# Designing a nanobody against an Aquimarina sigma factor

The target is an RNA polymerase sigma factor from Aquimarina, possibly a single domain of it: MSSFGDLFSIPDEKKSSIVLKEAKSLTDEELVERIKESKNQLLFGVLYERFSKKVYSKCYDFVKNEDEAEDLSQDIFMKLYTKLEGFQGRAKFSTWLYAFTYNFCINFLNRDKNKKLTSFSEKLKNKDYEIVSEELELDEDFFEIKLSKLEKALEMIAPEDKALLMLKYHDNIPVKELQTLFNINESALKMRLKRARIKAVKAHDKLT

The starting nanobody, numbered sequentially along its chain, is: EVQLVESGGGLVQAGGSLRLSCVASGITSRLFYMAWYRQPPGNERDWVATILGRETYYADSVKGRFTVSRDNAKNTLYLQMNSLEPEDTATYYCWDLTRGIWGQGTLVTVSS

Backbone model:
Amino acid sequence: MSSFGDLFSIPDEKKSSIVLKEAKSLTDEELVERIKESKNQLLFGVLYERFSKKVYSKCYDFVKNEDEAEDLSQDIFMKLYTKLEGFQGRAKFSTWLYAFTYNFCINFLNRDKNKKLTSFSEKLKNKDYEIVSEELELDEDFFEIKLSKLEKALEMIAPEDKALLMLKYHDNIPVKELQTLFNINESALKMRLKRARIKAVKAHDKLT
Amino acid sequence: EVQLVESGGGLVQAGGSLRLSCVASGITSRLFYMAWYRQPPGNERDWVATILGRETYYADSVKGRFTVSRDNAKNTLYLQMNSLEPEDTATYYCWDLTRGIWGQGTLVTVSS
């Protein structure tokens, strides 16, 4: 009947092929703008094809479970469809998407905690945010940690700190883009990065 | 390139069950936005069920009897059809809305 047919119309197969062919040549930013203007589901499909593997991999890095990573990545793309209006083009779309992904993963990891358990981040802020002279030497040690040991250490620190380090060092996003993304100045961002690195070194030292 | 191939159709008695499969080949990403449609003999295609991410939606005529699911390890969409009725007789098609392609269809015949 009309209510069901209106929900999922059968597209013209030739028009769909033309739309998809044209979309392949668009930059990520152009594609997103086209999706926002038209609300075309086929164009969103092109965006999904470009990023689904990367989003899944990032989810897996946080939850370490194939089924949970699959569910989480699917939920991220479901939410992304409605949140694309929030992308304003101030940073690369990939940078914005990766931060969006990590934020979703952080919220997932904190889902069973009340506000007192999210104070886990507050404990880390209040306790470990003063950098003392001994910690300055620890910061230098961060770059000497073996990758396999670093991955384990990152599981022991707050997911917010892990996400910041992943954006900077795994995703290779420049400080300038992170400044724009988070709307903070260079010195504040560098200080947050330094604190996150020190926490990773401390976590690594506890493993040995 | 990308192809969808349905299978699992056949002849079944009213009250019976069938499980349809739709295997996607030539894809580089996981299945996300997929649907089942059916075309009864001499009629237009009708929507049956949709899976979008982890959410599922069903036409009123099949709610409670049909279940759509997905196995991304196998790039396969499923339609579990229970309590089949003669009016469920149709060619069943899977549709990948993400990629804009249809399968070839698989015939389901439900006899009284």

All structures here are models, and every effect on binding is predicted from them rather than measured.

## The CDR1 and CDR2 loops

The first mutant changes E to K at position 55, in the binder's CDR2. The starting design, our reference until a mutant improves on it, cannot be placed reliably on the target, so its contacts are unknown. Predicted binding is about on par with the reference. K55 rests against target M78, but the mutation is not kept.

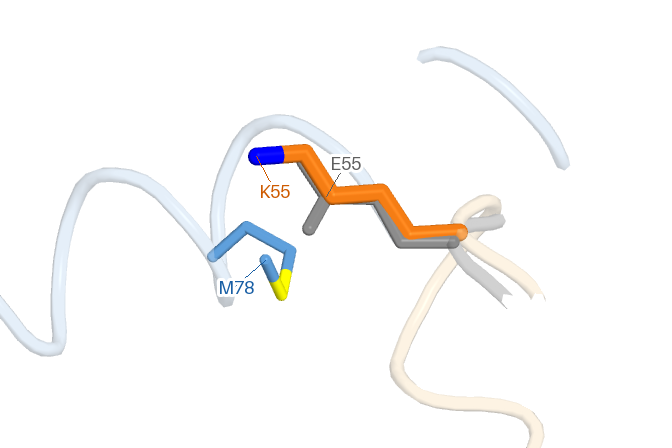
E to K at position 55 beside target M78, with the old side chain gray, the new one orange and target residues blue. Throughout, dashed lines are the polar contacts of just the one model drawn; the description keeps to bonds found in a majority of the models.

Next is L to D at position 31, in CDR1, where the leucine has no known partners. Carrying aspartate, the nanobody is predicted to be a weaker binder than the reference. Its placement remains uncertain, so no contact explains the loss.

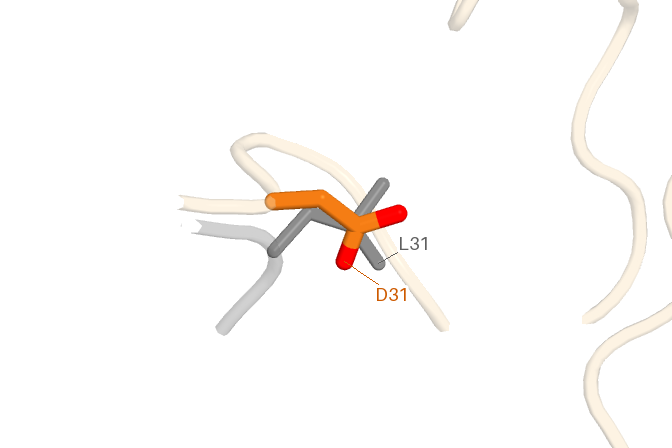
L to D at position 31, with no target residue near enough to draw.

R to P at position 54 replaces a CDR2 arginine whose partners are also undefined. With proline in place, predicted binding falls, and again no reliable pose emerges. Proline removes a charge and restricts the backbone, and either could matter.

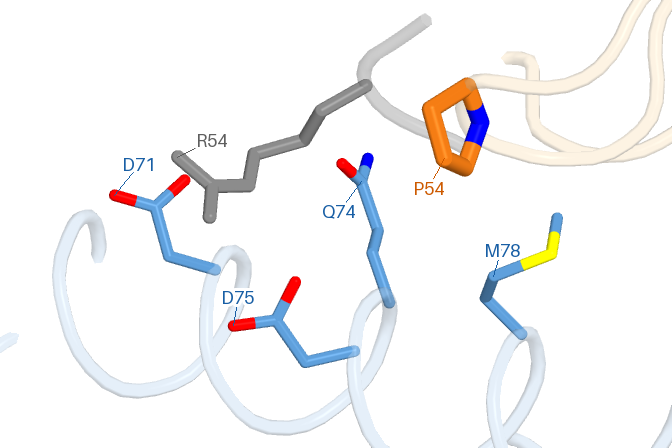
R to P at position 54, with target D71, Q74, D75 and M78.

L to I at position 52 moves a branch closer to the backbone, at another CDR2 site without established contacts. The mutation is predicted to make the nanobody bind better. The complex now has a credible pose, with I52 against target M78, perhaps because the β-branched side chain steadies the loop. This mutant becomes the reference.

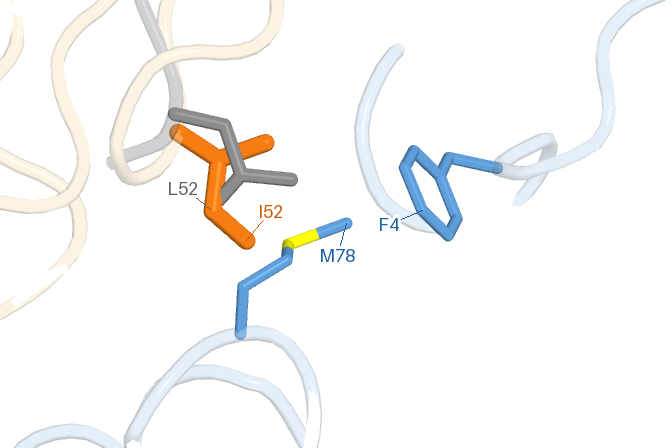
L to I at position 52, with target F4 and M78.

Now consider R to F at position 54. In the reference, R54 lies against target D71 and forms salt bridges with D71 and D75. The prediction is a large loss in affinity, and the pose becomes uncertain. These aspartates sit one helical turn apart, forming an acidic patch that probably suits arginine much better than an uncharged ring.

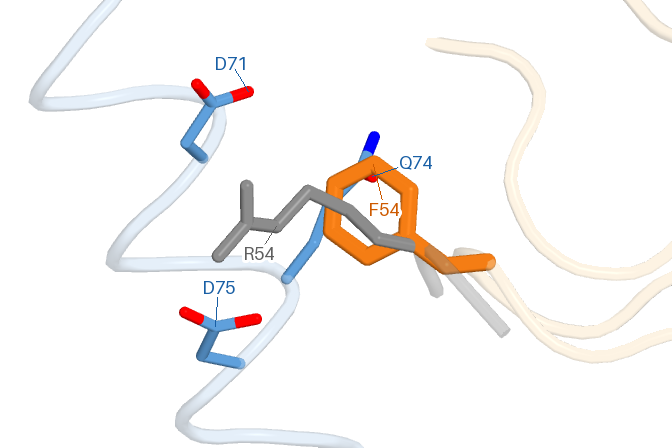
R to F at position 54, with target D71, Q74 and D75.

R to I at position 30 alters a CDR1 residue that touches target Y56, forms a salt bridge with E70 and makes a backbone hydrogen bond to Y48. Compared with the reference, the mutant shows a large loss of predicted affinity. It has no dependable pose, plausibly because isoleucine offers nothing polar to target E70.

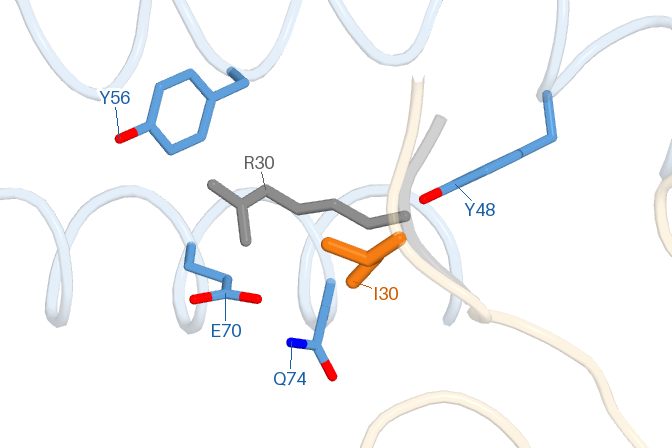
R to I at position 30, with target Y48, Y56, E70 and Q74.

F to L at position 32 changes the CDR1 side chain that sits among target F44, Y48, F77 and M78. Modelled binding is far looser than for the reference, with no settled placement. Leucine is hydrophobic too, but probably cannot match a flat ring in this largely aromatic pocket.

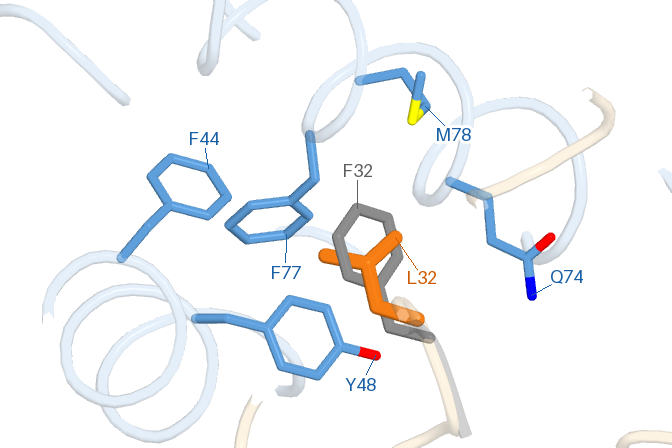
F to L at position 32, with target F44, Y48, F77 and M78.

F to Y at position 32 adds a hydroxyl to the ring in that same pocket. With tyrosine, the nanobody is expected to be a far weaker binder than the reference. The pose is again unreliable, and the pocket may lack either room or a hydrogen-bond partner for the hydroxyl.

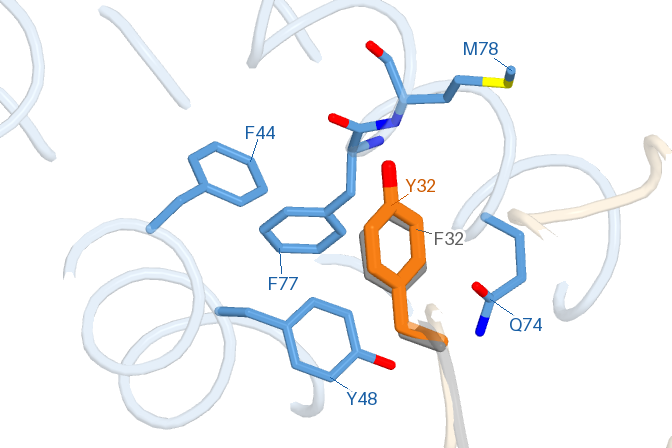
F to Y at position 32, with target F44, Y48, F77 and M78.

F to G at position 32 takes the side chain out of the pocket altogether. With glycine in place, predicted binding falls sharply and the placement is unresolved. An unfilled pocket and a more flexible loop are both plausible causes.

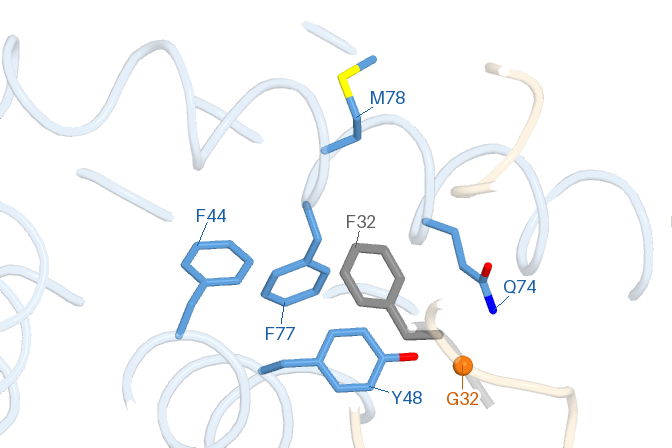
F to G at position 32, with target F44, Y48, F77 and M78.

## CDR3 and the CDR1 contacts

G to A at position 100 adds a methyl group in CDR3, where glycine only grazes target L20 and L42. In the model, this makes the nanobody bind better. A100 settles against target S16 and L20, probably filling a small gap. Binder Y37, Y57 and L97 gain contacts with target P11, S2 and L42, respectively, while binder Y33 loses target L7. This mutant, which retains I52, becomes the reference.

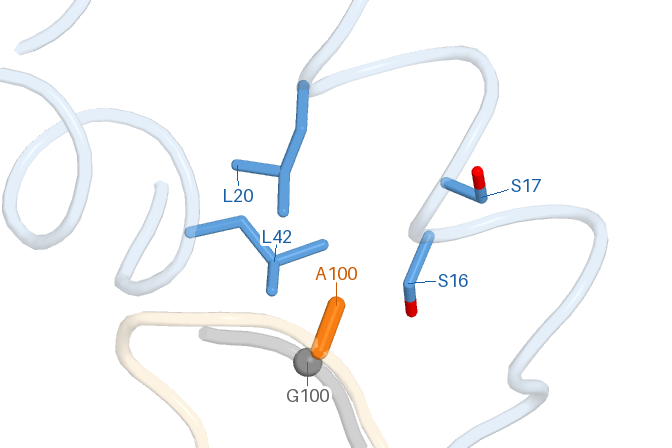
G to A at position 100, with target S16, S17, L20 and L42.

R to I at position 30 is tried on this new background, where the arginine still engages target Y48, Y56 and E70. The computed result is a large loss in affinity. The pose is uncertain as before, suggesting that the gain in CDR3 cannot offset losing a polar partner for target E70.

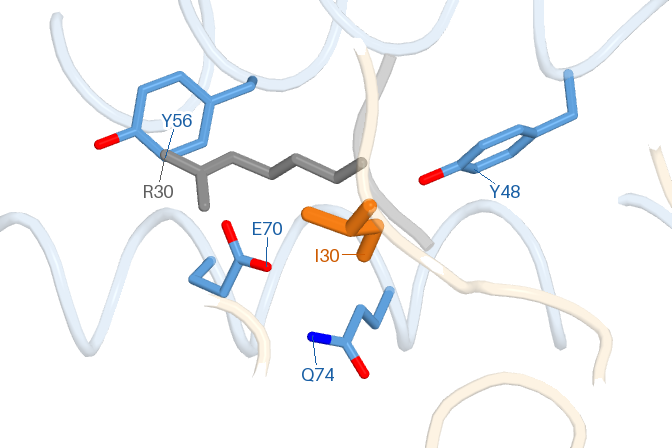
R to I at position 30, beside target Y48, Y56, E70 and Q74.

Y to W at position 33 enlarges a CDR1 ring that touches target F4 and Q41 and hydrogen-bonds to the latter. Relative to the reference, the mutant shows a large gain in predicted affinity. W33 keeps both neighbours, gives up the hydrogen bond and reaches target Y81, so broader aromatic packing is the likely benefit. Binder W47 also gains a hydrogen bond to the backbone of target L7. Meanwhile, binder L31 loses its backbone hydrogen bond to target Q74, and binder I52 parts from target M78. This mutant is the new reference.

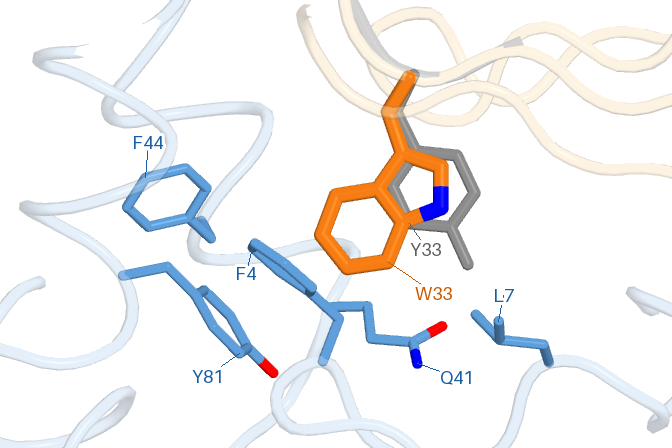
Y to W at position 33, with target F4, L7, Q41, F44 and Y81.

F to I at position 32 replaces the ring that now contacts target Q74 as well as F44, Y48, F77 and M78. Binding is predicted to be far looser than for the reference, and no clear pose remains. Like leucine, isoleucine seems to supply hydrophobicity without the shape this pocket needs.

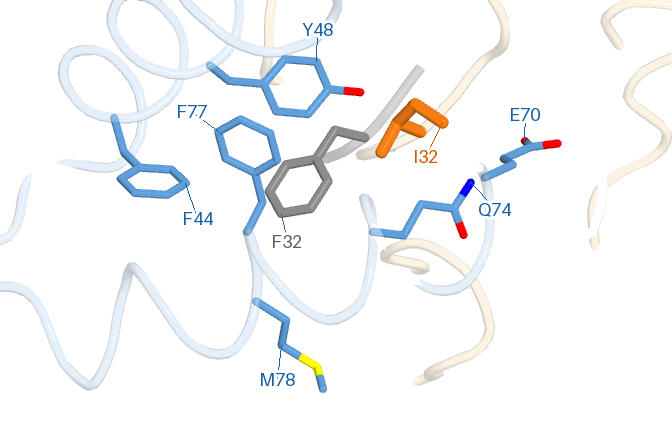
F to I at position 32, with target F44, Y48, Q74, F77 and M78.

## Binder positions 97, 31 and 30

L to M at position 97 changes a CDR3 residue lying against target Q41 and L42. Carrying methionine, the nanobody is expected to bind much like the reference. M97 touches the same residues, so the flexible chain apparently covers the same surface. Leucine stays.

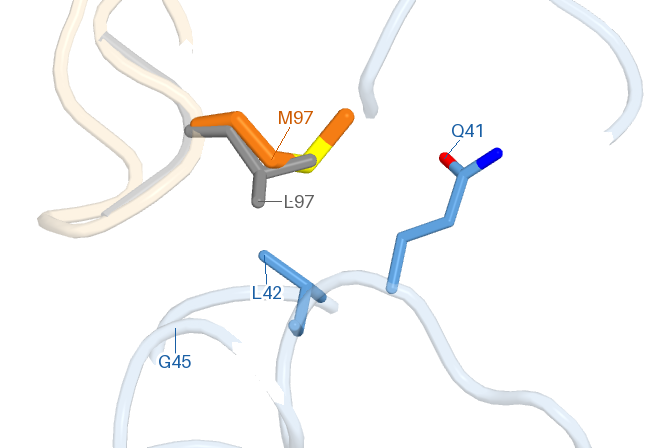
L to M at position 97, with target Q41, L42 and G45.

L to D at position 31 returns, this time with the leucine known to brush target Y48 and Q74 in the model. With aspartate in place, predicted binding falls steeply. D31 holds no steady contact, and the nanobody shifts: its W33, T50 and I52 meet target F8, while its R30 loses target Y48 and Y56, and its F32 loses target F44. The leucine's faint contacts do not explain so large an effect. It may support the shape of CDR1, or a negative charge may be unwelcome near the target's acidic helix.

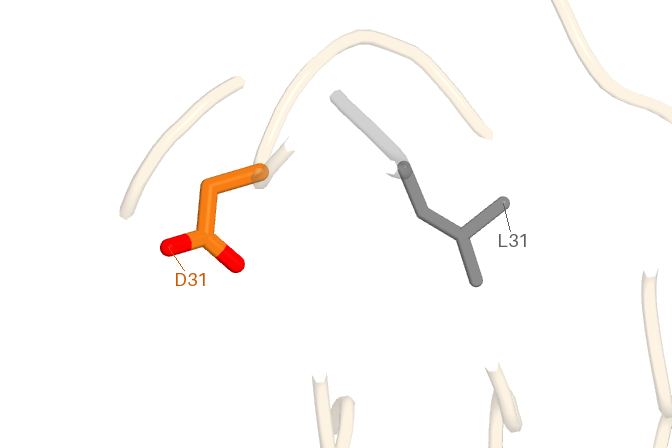
L to D at position 31, with the old binder laid onto the new pose and no target residue near enough to draw.

L to I at position 97 rearranges the side chain that meets target Q41 and L42. The mutation is predicted to make the nanobody bind worse. I97 keeps only Q41, and binder A100 loses target L20, although binder L31 regains its backbone hydrogen bond to target Q74. Branching near the backbone probably denies isoleucine the reach that leucine and methionine share.

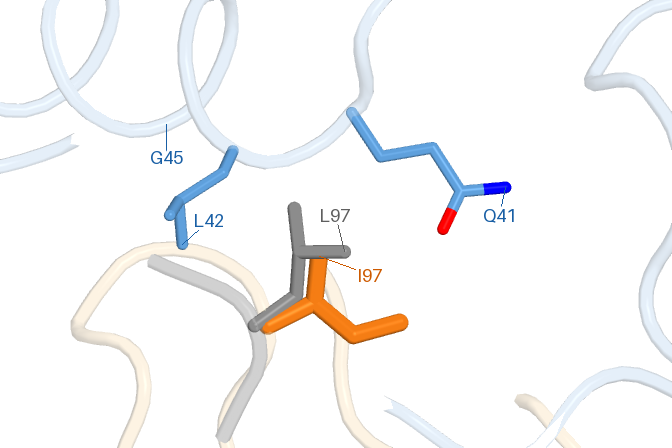
L to I at position 97, with target Q41, L42 and G45.

R to N at position 30 puts a short, neutral amide in place of the arginine that engages target Y48, Y56 and E70. The prediction is no real difference in affinity. N30 loses the Y56 contact but keeps the backbone bond to Y48, and it trades the salt bridge for a hydrogen bond to E70. Set beside isoleucine, this suggests that a polar partner for E70 matters more than charge. The reference keeps arginine.

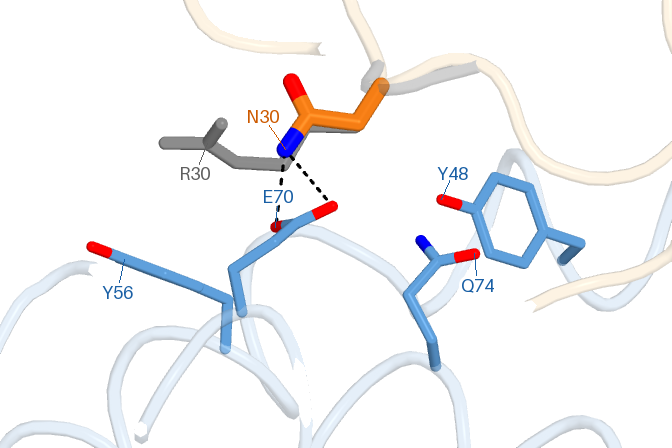
R to N at position 30, with target Y48, Y56, E70 and Q74.

## The interface as a whole

The best design combines L to I at position 52, G to A at position 100 and Y to W at position 33, and it is predicted to bind far better than the start.

Its sequence is: EVQLVESGGGLVQAGGSLRLSCVASGITSRLFWMAWYRQPPGNERDWVATIIGRETYYADSVKGRFTVSRDNAKNTLYLQMNSLEPEDTATYYCWDLTRAIWGQGTLVTVSS

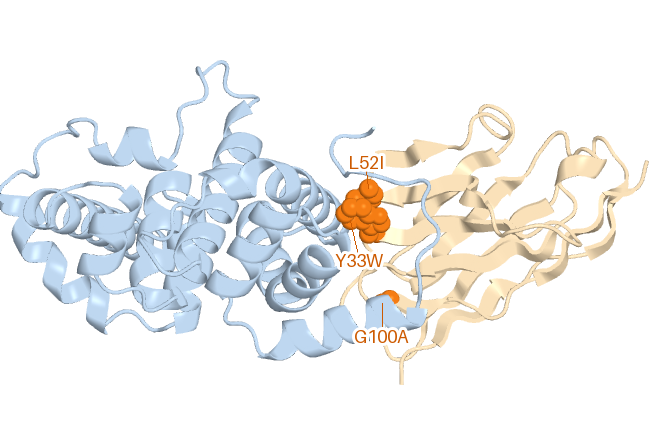
The final complex, with the target pale blue, the binder pale orange and the side chains that differ from the start as orange spheres.

The predictions favor an aromatic pair in CDR1: phenylalanine at position 32 for the pocket of target F44, Y48, F77 and M78, and tryptophan at 33 to span target F4, Q41 and Y81. The target's acidic helix appears to want polar partners, with arginine or asparagine at binder position 30 for E70, and arginine at 54 for D71 and D75.

Around these, the models prefer isoleucine at 52, which ends up against target F4, alanine at 100, and leucine or methionine at 97. The binder's framework residues Y37, R45, W47 and W102 also contact the target between L7 and E13, though no mutant tests them.

The changes to avoid, by these predictions, are aliphatic residues, glycine or tyrosine at 32, isoleucine at 30 or 97, proline or phenylalanine at 54, and aspartate at 31.